# Minibinder variants against a pyrophosphokinase

The target is 2-amino-4-hydroxy-6-hydroxymethyldihydropteridine pyrophosphokinase from Alphaproteobacteria.

Target sequence: MSSLYLIALGSNRRHAFYGAPGAVVRAAQEEVSAFGTVLARSPVTATAPIGAARRRFANAALVLETELAPSALLAACKRTEREFGRRRGQRWGDRVLDLDIVLWSGGIWRSGGPCSGLAIPHSAFRTRGFVLGPARAIAPDWRDPVSGITITQLHARLTRPRPLPR

Starting binder sequence: QESFPDQGGDEAALLREVQKVFPGARVHIRDDFIRVEARNGLYVFLKDRDSIFRLELRRLRRR

Structure prediction before any mutation:
């Protein structure tokens, strides 16, 4: 039985082999394709370095068709994150890649336990422009099963100018 | 065409309705979605709680 997933990818650290965060995200999109069939892949959005910190951020999204159930997909994503960190060769806790399962064609998923729990839709995606932007590029009409509104509508809510108090 | 009712679970009837809209396309019907590979691109219809497959993804081919 196949499912569709919207997956968000992010990086804010260089990788010894892949290079800058944009290249890390592109490499991760390719690694995720091994889990099934990638139906859509957003461009990588990159943030220019600001100030002396010089840290770049890169984000993307993809739509994956796979036979993996939500918990199995989470396990595969976690393995990929670990492999990207290990290839860097630095401290065990220093992650180069973040993979998040944002949406699922089956609707809502919630497993137990805060330490190992999985929630789909992702609990924070509705307020993350770095998720909604790439997601809107490839899945603008995908509806959040909780709110019933589309990614485009969520993005518009997040990016709408707010009037200043009088 | 932005939706297809599930035809009471009759997959063959559903396929016929989809093929009327997308003649010659490769159609994949699953429990949760319909994926249509047409000449002009990819269309995916996701099943809602009323058992209606609604167009929620499309990726049109560029020139």
């Amino acid at each position: 039985m196949s499912s569709l997933y919207l997956i968000a990818l992010g990086s804010n650290r260089r990788h010894a082999f892949y290079g800058a965060p944009g290249a890390v995200v592109r490499a991760a999109q390719e690694e995720v394709s091994a889990f099934g069939t990638v139906l859509a892949r957003s461009p990588v959005t990159a943030t220019a370095p600001i100030g002396a910190a010089r840290r770049r951020f890169a984000n993307a999204a993809l739509v994956l068709e796979t036979e993996l159930a939500p918990s199995a997909l989470l396990a595969a994503c976690k393995r990929t994150e670990r492999e990207f960190g290990r290839r860097r060769g630095q401290r065990w806790g220093d992650r180069v890649l973040d993979l998040d399962i944002v949406l699922w064609s089956g609707g809502i998923w919630r497993s137990g336990g805060p330490c190992s729990g999985l929630a789909i839709p992702h609990s924070a995606f509705r307020t993350r422009g770095f998720v909604l932007g790439p997601a809107r590029a490839i899945a603008p009409d995908w509806r959040d099963p909780v709110s019933g509104i589309t990614i485009t509508q969520l993005h518009a809510r997040l990016t709408r100018p707010r009037p200043l108090p009088r | 065409q932005e939706s297809f009712p599930d035809q009471g679970g009759d997959e063959a009837a559903l396929l016929r309705e989809v093929q009327k809209v997308f003649p010659g396309a490769r159609v994949h019907i699953r429990d949760d979605f319909i994926r249509v590979e047409a000449r002009n691109g990819l269309y995916v219809f996701l099943k809602d709680r009323d058992s209606i497959f609604r167009l929620e993804l499309r990726r049109l081919r560029r020139r």

All structures and binding effects described here are computed predictions, not experimental measurements.

## Variant 1: E56I

Q: Binder E56, in strand 5, pairs its backbone with target W142, lies against W142 and R143, and hydrogen-bonds to the R143 backbone. What happens if it becomes isoleucine?

A: Predicted binding is reduced, so the starting design stays. The variant cannot be placed reliably on the target, but isoleucine has no polar side-chain group, and losing the bond to R143 may contribute.

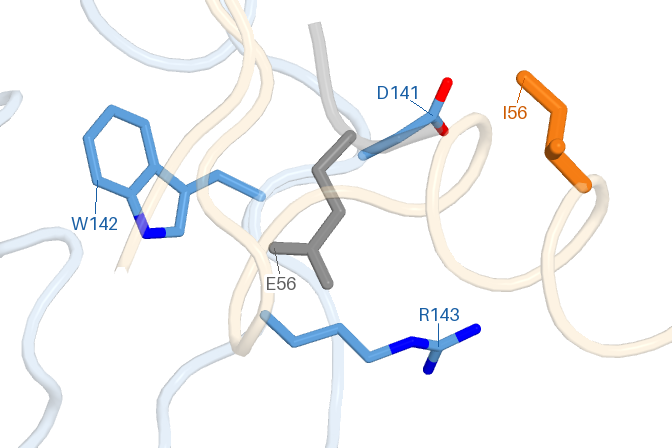
E56I overlaid on the earlier pose, with the old side chain gray, the new one orange, and target D141, W142 and R143 blue. Only one of the repeated predictions is pictured each time, with dashes for its possible hydrogen bonds; the text counts only contacts that most of the models share.

## Variant 2: R35H and E56L

Q: Binder R35, in strand 3, touches target L39 and forms a salt bridge with E65. What if it becomes histidine while E56, beside target R143, becomes leucine?

A: The variant ranks far worse and is dropped. No dependable complex emerges. Histidine is short and mostly neutral, and leucine is nonpolar, so each mutation could remove a polar interaction.

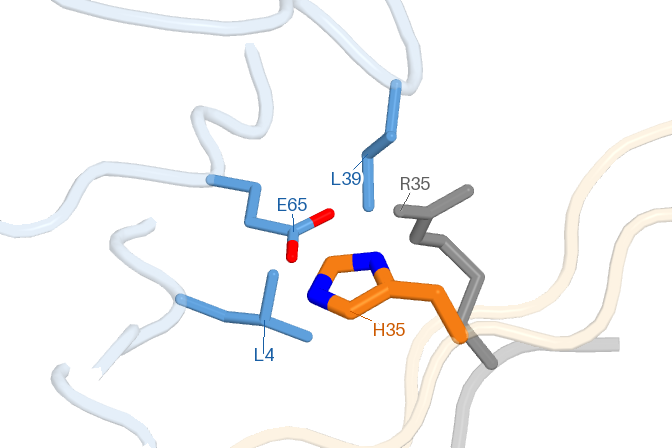
R35H overlaid on the earlier pose, near target L4, L39 and E65.

## Variant 3: F33M and E56F

Q: Binder F33, in strand 3, rests against target S2, S3, L4 and E65. How does methionine fare here, with phenylalanine replacing E56 beside target W142?

A: The predicted effect is strongly negative, and the starting design remains. The binding arrangement is uncertain. Either the loss of a flat ring at 33 or the loss of glutamate at 56 could be responsible.

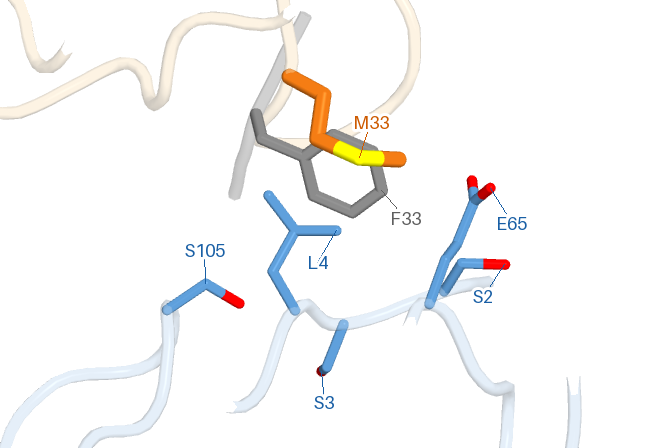
F33M with target S2, S3, L4, E65 and S105.

## Variant 4: R35K and E56H

Q: Binder R35 pairs with target E65, and binder E56 bonds to the backbones of target W142 and R143. What do lysine at 35 and histidine at 56 do?

A: Predicted binding is greatly improved, making this the best design so far. K35 keeps the salt bridge and the contact with target L39. H56 keeps the backbone pairing and still touches W142 and R143, though the hydrogen bond to R143 goes. Binder F33 also loses contact with E65. These contacts do not explain the gain, and neither mutation can take the credit alone.

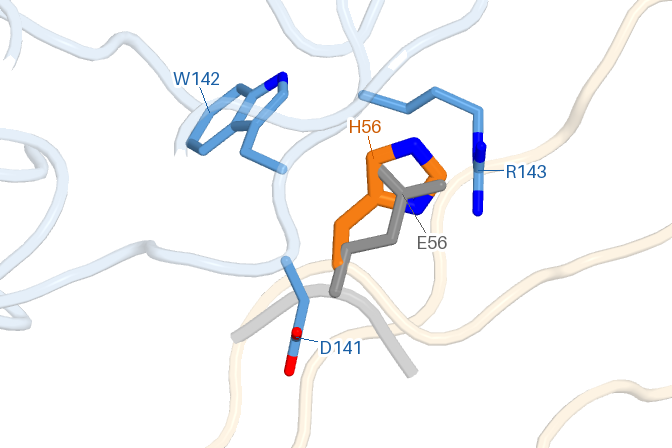
E56H beside target D141, W142 and R143.

## Variant 5: D31M and R59F

Q: Binder D31, in a loop, touches target M1, while R59, in strand 5, touches target A40. What if these charged residues become methionine and phenylalanine?

A: The variant is predicted to bind more tightly, and both mutations are carried forward. M31 finds no lasting partner, whereas F59 lies against target A40 and reaches I138 in a helix. An aromatic ring plausibly suits this nonpolar patch better than arginine, although the pair does not isolate that effect.

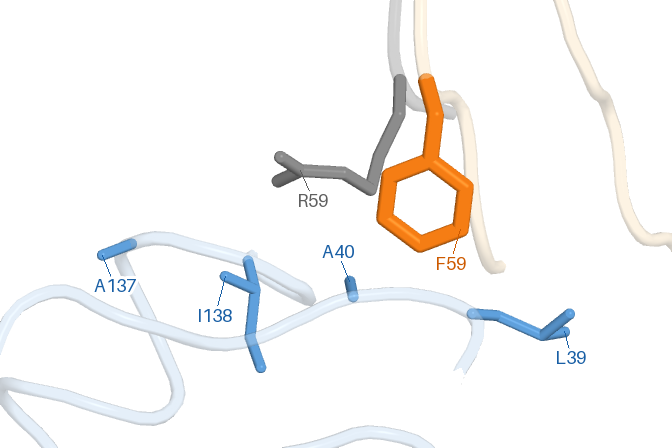
R59F with target L39, A40, A137 and I138.

## Variant 6: L42M and H56D

Q: Binder L42, in strand 4, contacts target L39, and H56 pairs with the backbone of target W142. What follows from methionine at 42 and aspartate at 56?

A: The variant ranks worse and is set aside. The binder shifts, with M42 still touching L39, but D56 loses the backbone pairing and sits near target D141. Repulsion between the two acids may contribute. Binder V44, L57 and F59 each lose a contact, and new hydrogen bonds from binder D32 to target S105 and G106 apparently do not compensate.

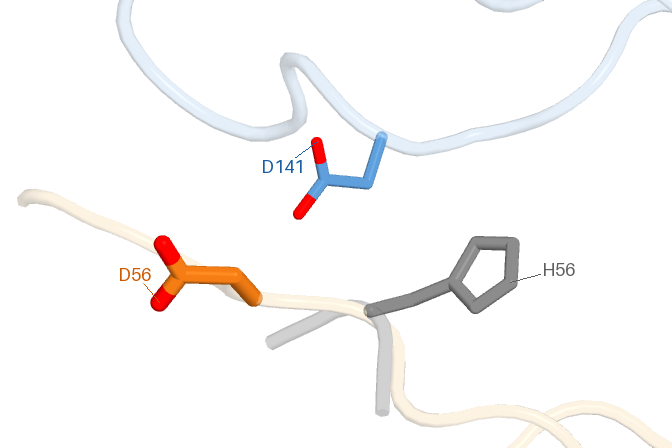
H56D near target D141, with the old binder overlaid on the new pose.

## Variant 7: D32Q and L55N

Q: Binder loop residue D32 sits against target S105, and L55, in strand 5, only grazes target D141. How do glutamine at 32 and asparagine at 55 fare?

A: Predicted binding is sharply reduced, so neither is kept. There is no trustworthy pose from which to read a cause. Asparagine is generally a poor strand former and might unsettle strand 5, while glutamine might fit the loop less well.

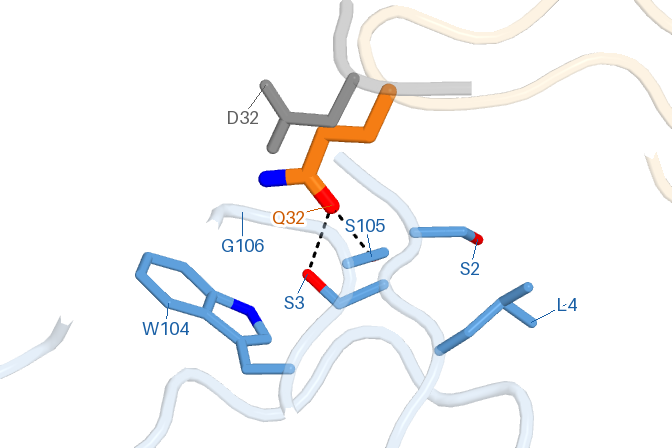
D32Q with target S2, S3, L4, W104, S105 and G106.

## Variant 8: H56E

Q: Binder H56 touches target W142 and R143 and pairs with the W142 backbone. What happens when glutamate returns to this position?

A: The predicted effect is positive, and this becomes the best design so far. E56 keeps the pairing and regains the hydrogen bond to the R143 backbone, a likely source of the gain. Binder F59 also picks up target L39. Since glutamate outranks histidine here, the gain in variant 4 probably owes more to R35K.

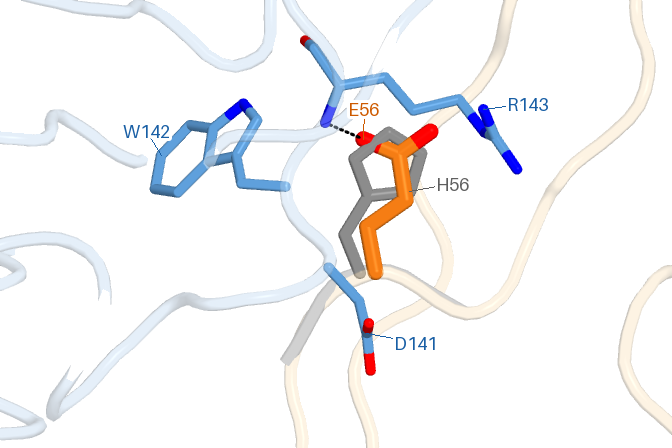
H56E beside target D141, W142 and R143.

## Variant 9: L46V and R58M

Q: Binder L46, in strand 4, leans on target W142, and R58, in strand 5, forms a salt bridge with target D141. What if they become valine and methionine?

A: Predicted binding is essentially unchanged, and the best design so far stands. V46 touches target S105 instead, and M58 has no stable contact. Binder E56 loses its bond to target R143 but gains contact with W142, while binder D32 gains a bond to the backbone of target G106. The changes may offset one another, or the lost interactions may matter little.

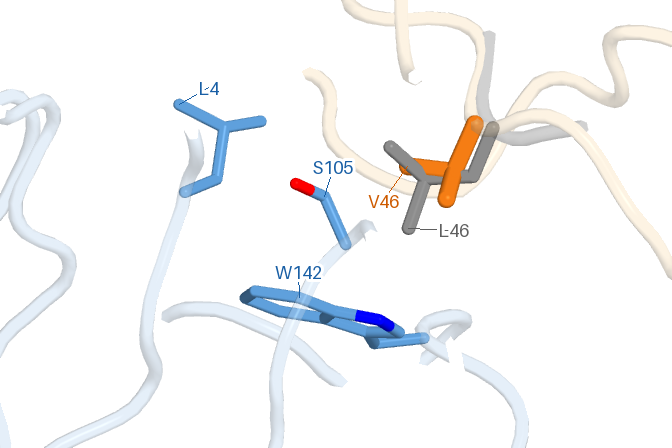
L46V with target L4, S105 and W142.

## Variant 10: D32Y and K35R

Q: Binder D32 touches target S105 and G106, and K35 bridges to target E65. What do tyrosine at 32 and arginine at 35 bring?

A: This variant is predicted to bind far more weakly and is discarded. Y32 keeps its neighbors and adds target W104, and R35 retains the salt bridge, so the contacts leave the drop unexplained. It fits a preference for lysine at 35, but the tyrosine could also be responsible.

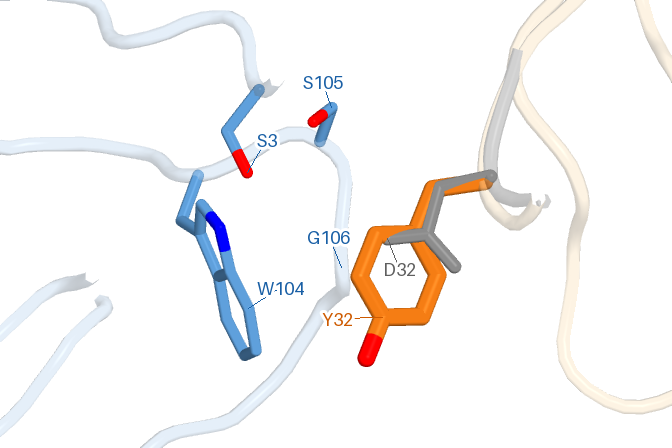
D32Y with target S3, W104, S105 and G106.

## Variant 11: V44L and E56K

Q: Binder V44, in strand 4, contacts target L4, while E56 bonds to target W142 and R143. What comes of a larger leucine at 44 and a positive lysine at 56?

A: The pair ranks far worse and is not kept. Its position on the target is unresolved. Lysine's side chain cannot accept a hydrogen bond and would bring positive charge near R143, though crowding by leucine is also possible.

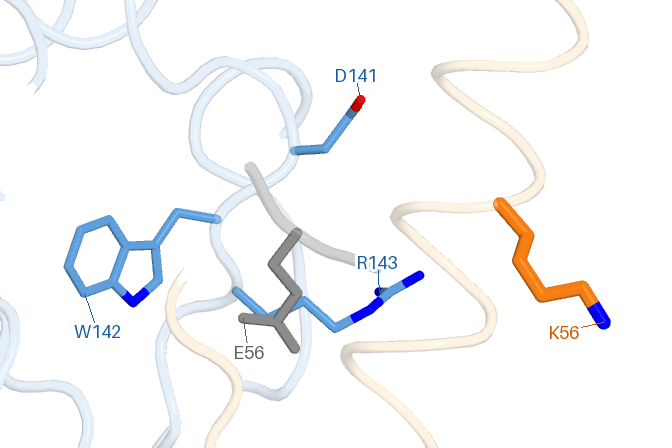
E56K overlaid on the earlier pose, near target D141, W142 and R143.

## Variant 12: R49A and F59R

Q: Binder loop residue R49 brushes target I108 and P145, while F59 covers target L39, A40 and V63. What if 49 becomes alanine and 59 returns to arginine?

A: The predicted effect is strongly negative, and both mutations are dropped. A49 makes no consistent contact, and R59 holds only A40. Binder L57 loses target W142, although binder K35 gains target L39. Uncovering the nonpolar patch is a likely cost, but the share of R49A is unknown.

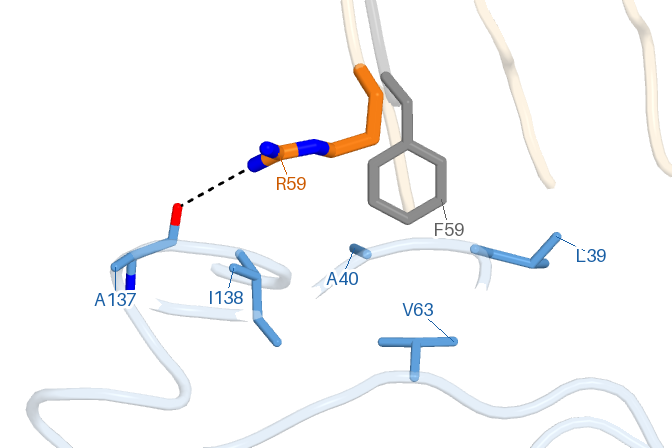
F59R with target L39, A40, V63, A137 and I138.

## Variant 13: E56F and F59R

Q: Binder E56 bonds to the target loop at W142 and R143, and F59 covers the patch around target A40. Suppose phenylalanine goes to 56 and arginine to 59: what then?

A: Predicted binding is greatly reduced, leaving the best design so far in place. F56 touches target L4, A139, D141 and W142 but makes neither of glutamate's hydrogen bonds. R59 touches A40 and bonds to the backbone of target L39. Binder L57 loses A139 and W142, suggesting that the new ring displaces its neighbor.

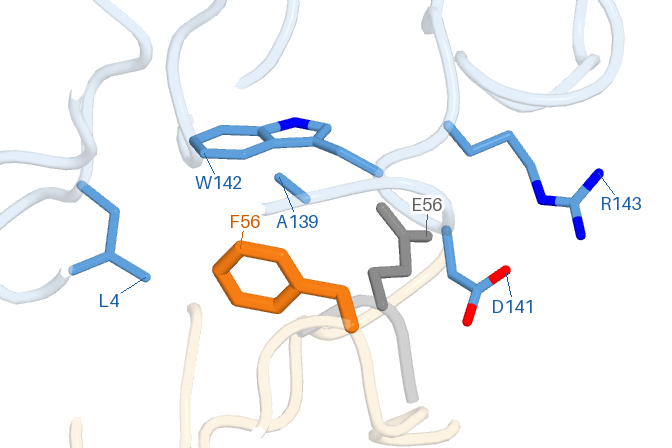
E56F with target L4, A139, D141, W142 and R143.

## Variant 14: M31R and F33Y

Q: Binder M31 has no regular partner, and F33 lies along target S2, S3 and L4. What is the effect of arginine at 31 and tyrosine at 33?

A: The variant ranks better and becomes the best design so far. R31 touches target M1. Y33 keeps the ring's contacts, reaches target E65, and hydrogen-bonds to both S2 and E65, while binder V44 loses L4. The added hydroxyl plausibly suits the polar groups around the ring, though either mutation may supply the gain.

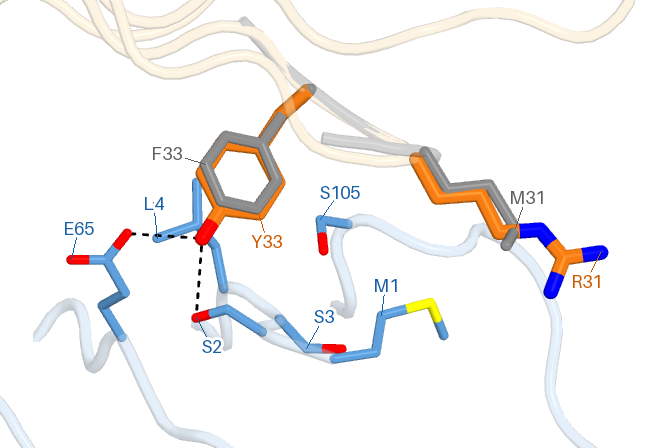
F33Y and M31R with target M1, S2, S3, L4, E65 and S105.

## Variant 15: K35F

Q: Binder K35 lies against target E65 and forms a salt bridge with it. How does phenylalanine do in its place?

A: The binder is predicted to bind much more weakly, so K35 stays. F35 scarcely reaches E65, binder Y33 loses its hydrogen bonds to the target, and binder D32 leaves target S105. Lysine probably both complements the acid and helps hold the neighboring contacts in position.

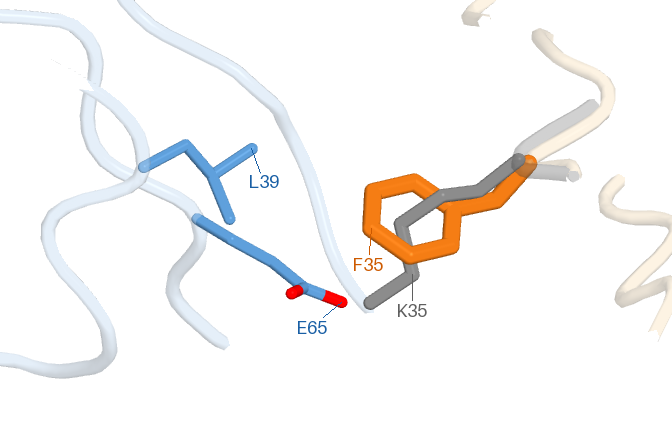
K35F near target L39 and E65.

## Variant 16: R58K

Q: Binder R58 forms a salt bridge with target D141. What happens with lysine, which carries the same charge on a shorter side chain?

A: The variant ranks about the same, and R58 is retained. K58 makes no persistent contact with the target. Together with variant 9, this suggests that the bridge to D141 adds little.

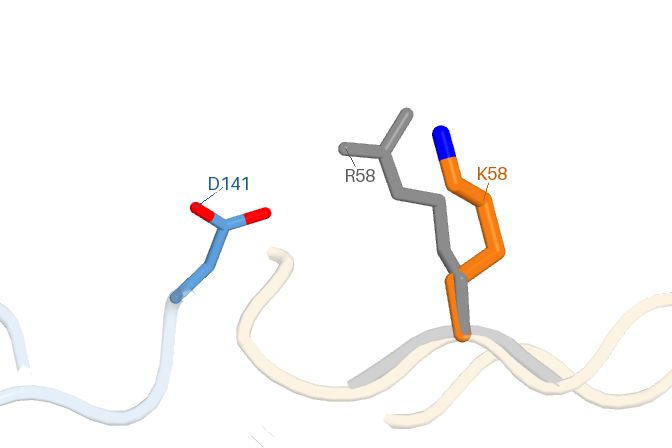
R58K near target D141.

## Variant 17: E56F

Q: Binder E56 still bonds to the backbones of target W142 and R143. What does phenylalanine do here as the only mutation?

A: The predicted effect is large and negative, so E56 remains. F56 meets target L4, A139 and W142, but the bonds to the target backbone disappear. Binder L57 loses W142, and binder R54 comes close to the like-charged target R143. New nonpolar contact apparently cannot make up for disturbing how strand 5 meets this loop.

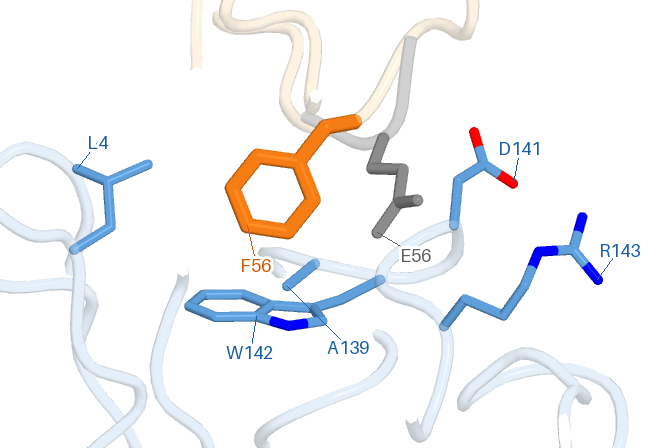
E56F among target L4, A139, D141, W142 and R143.

## Variant 18: F59R

Q: Binder F59 rests on target L39, A40 and V63. What does arginine do here with nothing else changed?

A: Predicted binding is greatly reduced, and F59 is kept. R59 finds no stable hold, binder Y33 loses its bond to target S2, and binder R58 loses its salt bridge. This isolates the preference for phenylalanine over arginine, probably because a charged group is poorly suited to a nonpolar surface.

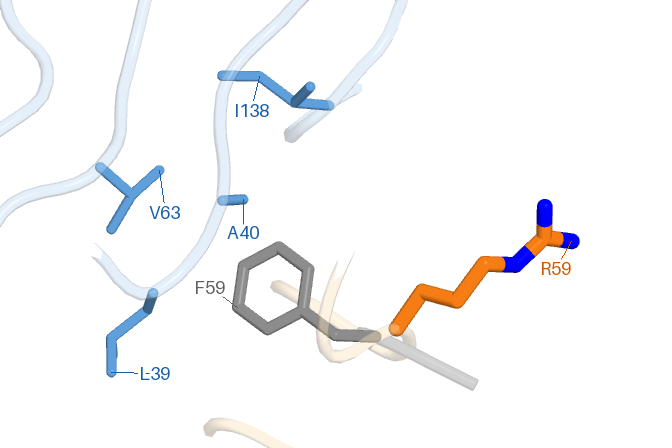
F59R with target L39, A40, V63 and I138.

## What this target wants from a binder

Variant 14 is the best design overall. It differs from the start by D31R, F33Y, R35K and R59F, ranks far better, and has a confidently predicted interface.

Final binder sequence: QESFPDQGGDEAALLREVQKVFPGARVHIRRDYIKVEARNGLYVFLKDRDSIFRLELRFLRRR

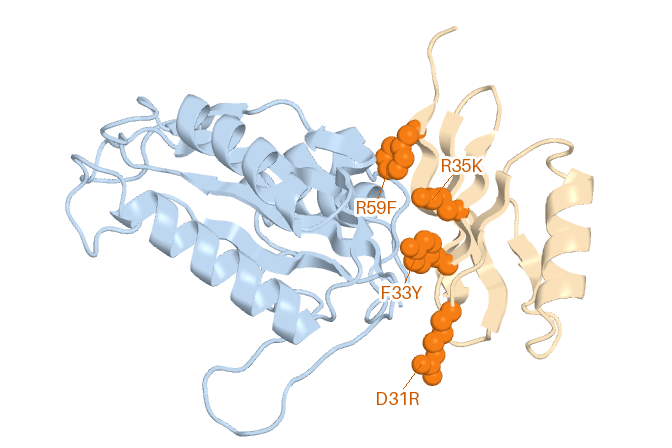
The final complex, with the target pale blue, the binder pale orange, and side chains that differ from the start as orange spheres.

The predictions favor an interface carried by binder strands 3 and 5. In strand 5, they favor glutamate at 56, bonded to the backbones of target W142 and R143, with histidine a weaker alternative. Phenylalanine is preferred at 59, over target L39, A40 and V63. Between them, binder L57 contacts target V63, A139 and W142, although no variant tests it.

In strand 3, the predictions favor lysine at 35 opposite target E65. They also favor tyrosine at 33, bonded to target S2 and E65, a choice tested only together with arginine at 31. Binder D32, L42 and L46 supply surrounding contacts whose individual worth is not isolated, and position 58 appears tolerant.

The predictions disfavor nonpolar residues at 56, phenylalanine at 35 and arginine at 59. Aspartate or lysine at 56, and replacements of D32, also rank worse, though only as parts of pairs. Across these variants, the favored designs match nonpolar surface with nonpolar side chains while preserving the backbone pairing with target W142 and the salt bridge to target E65.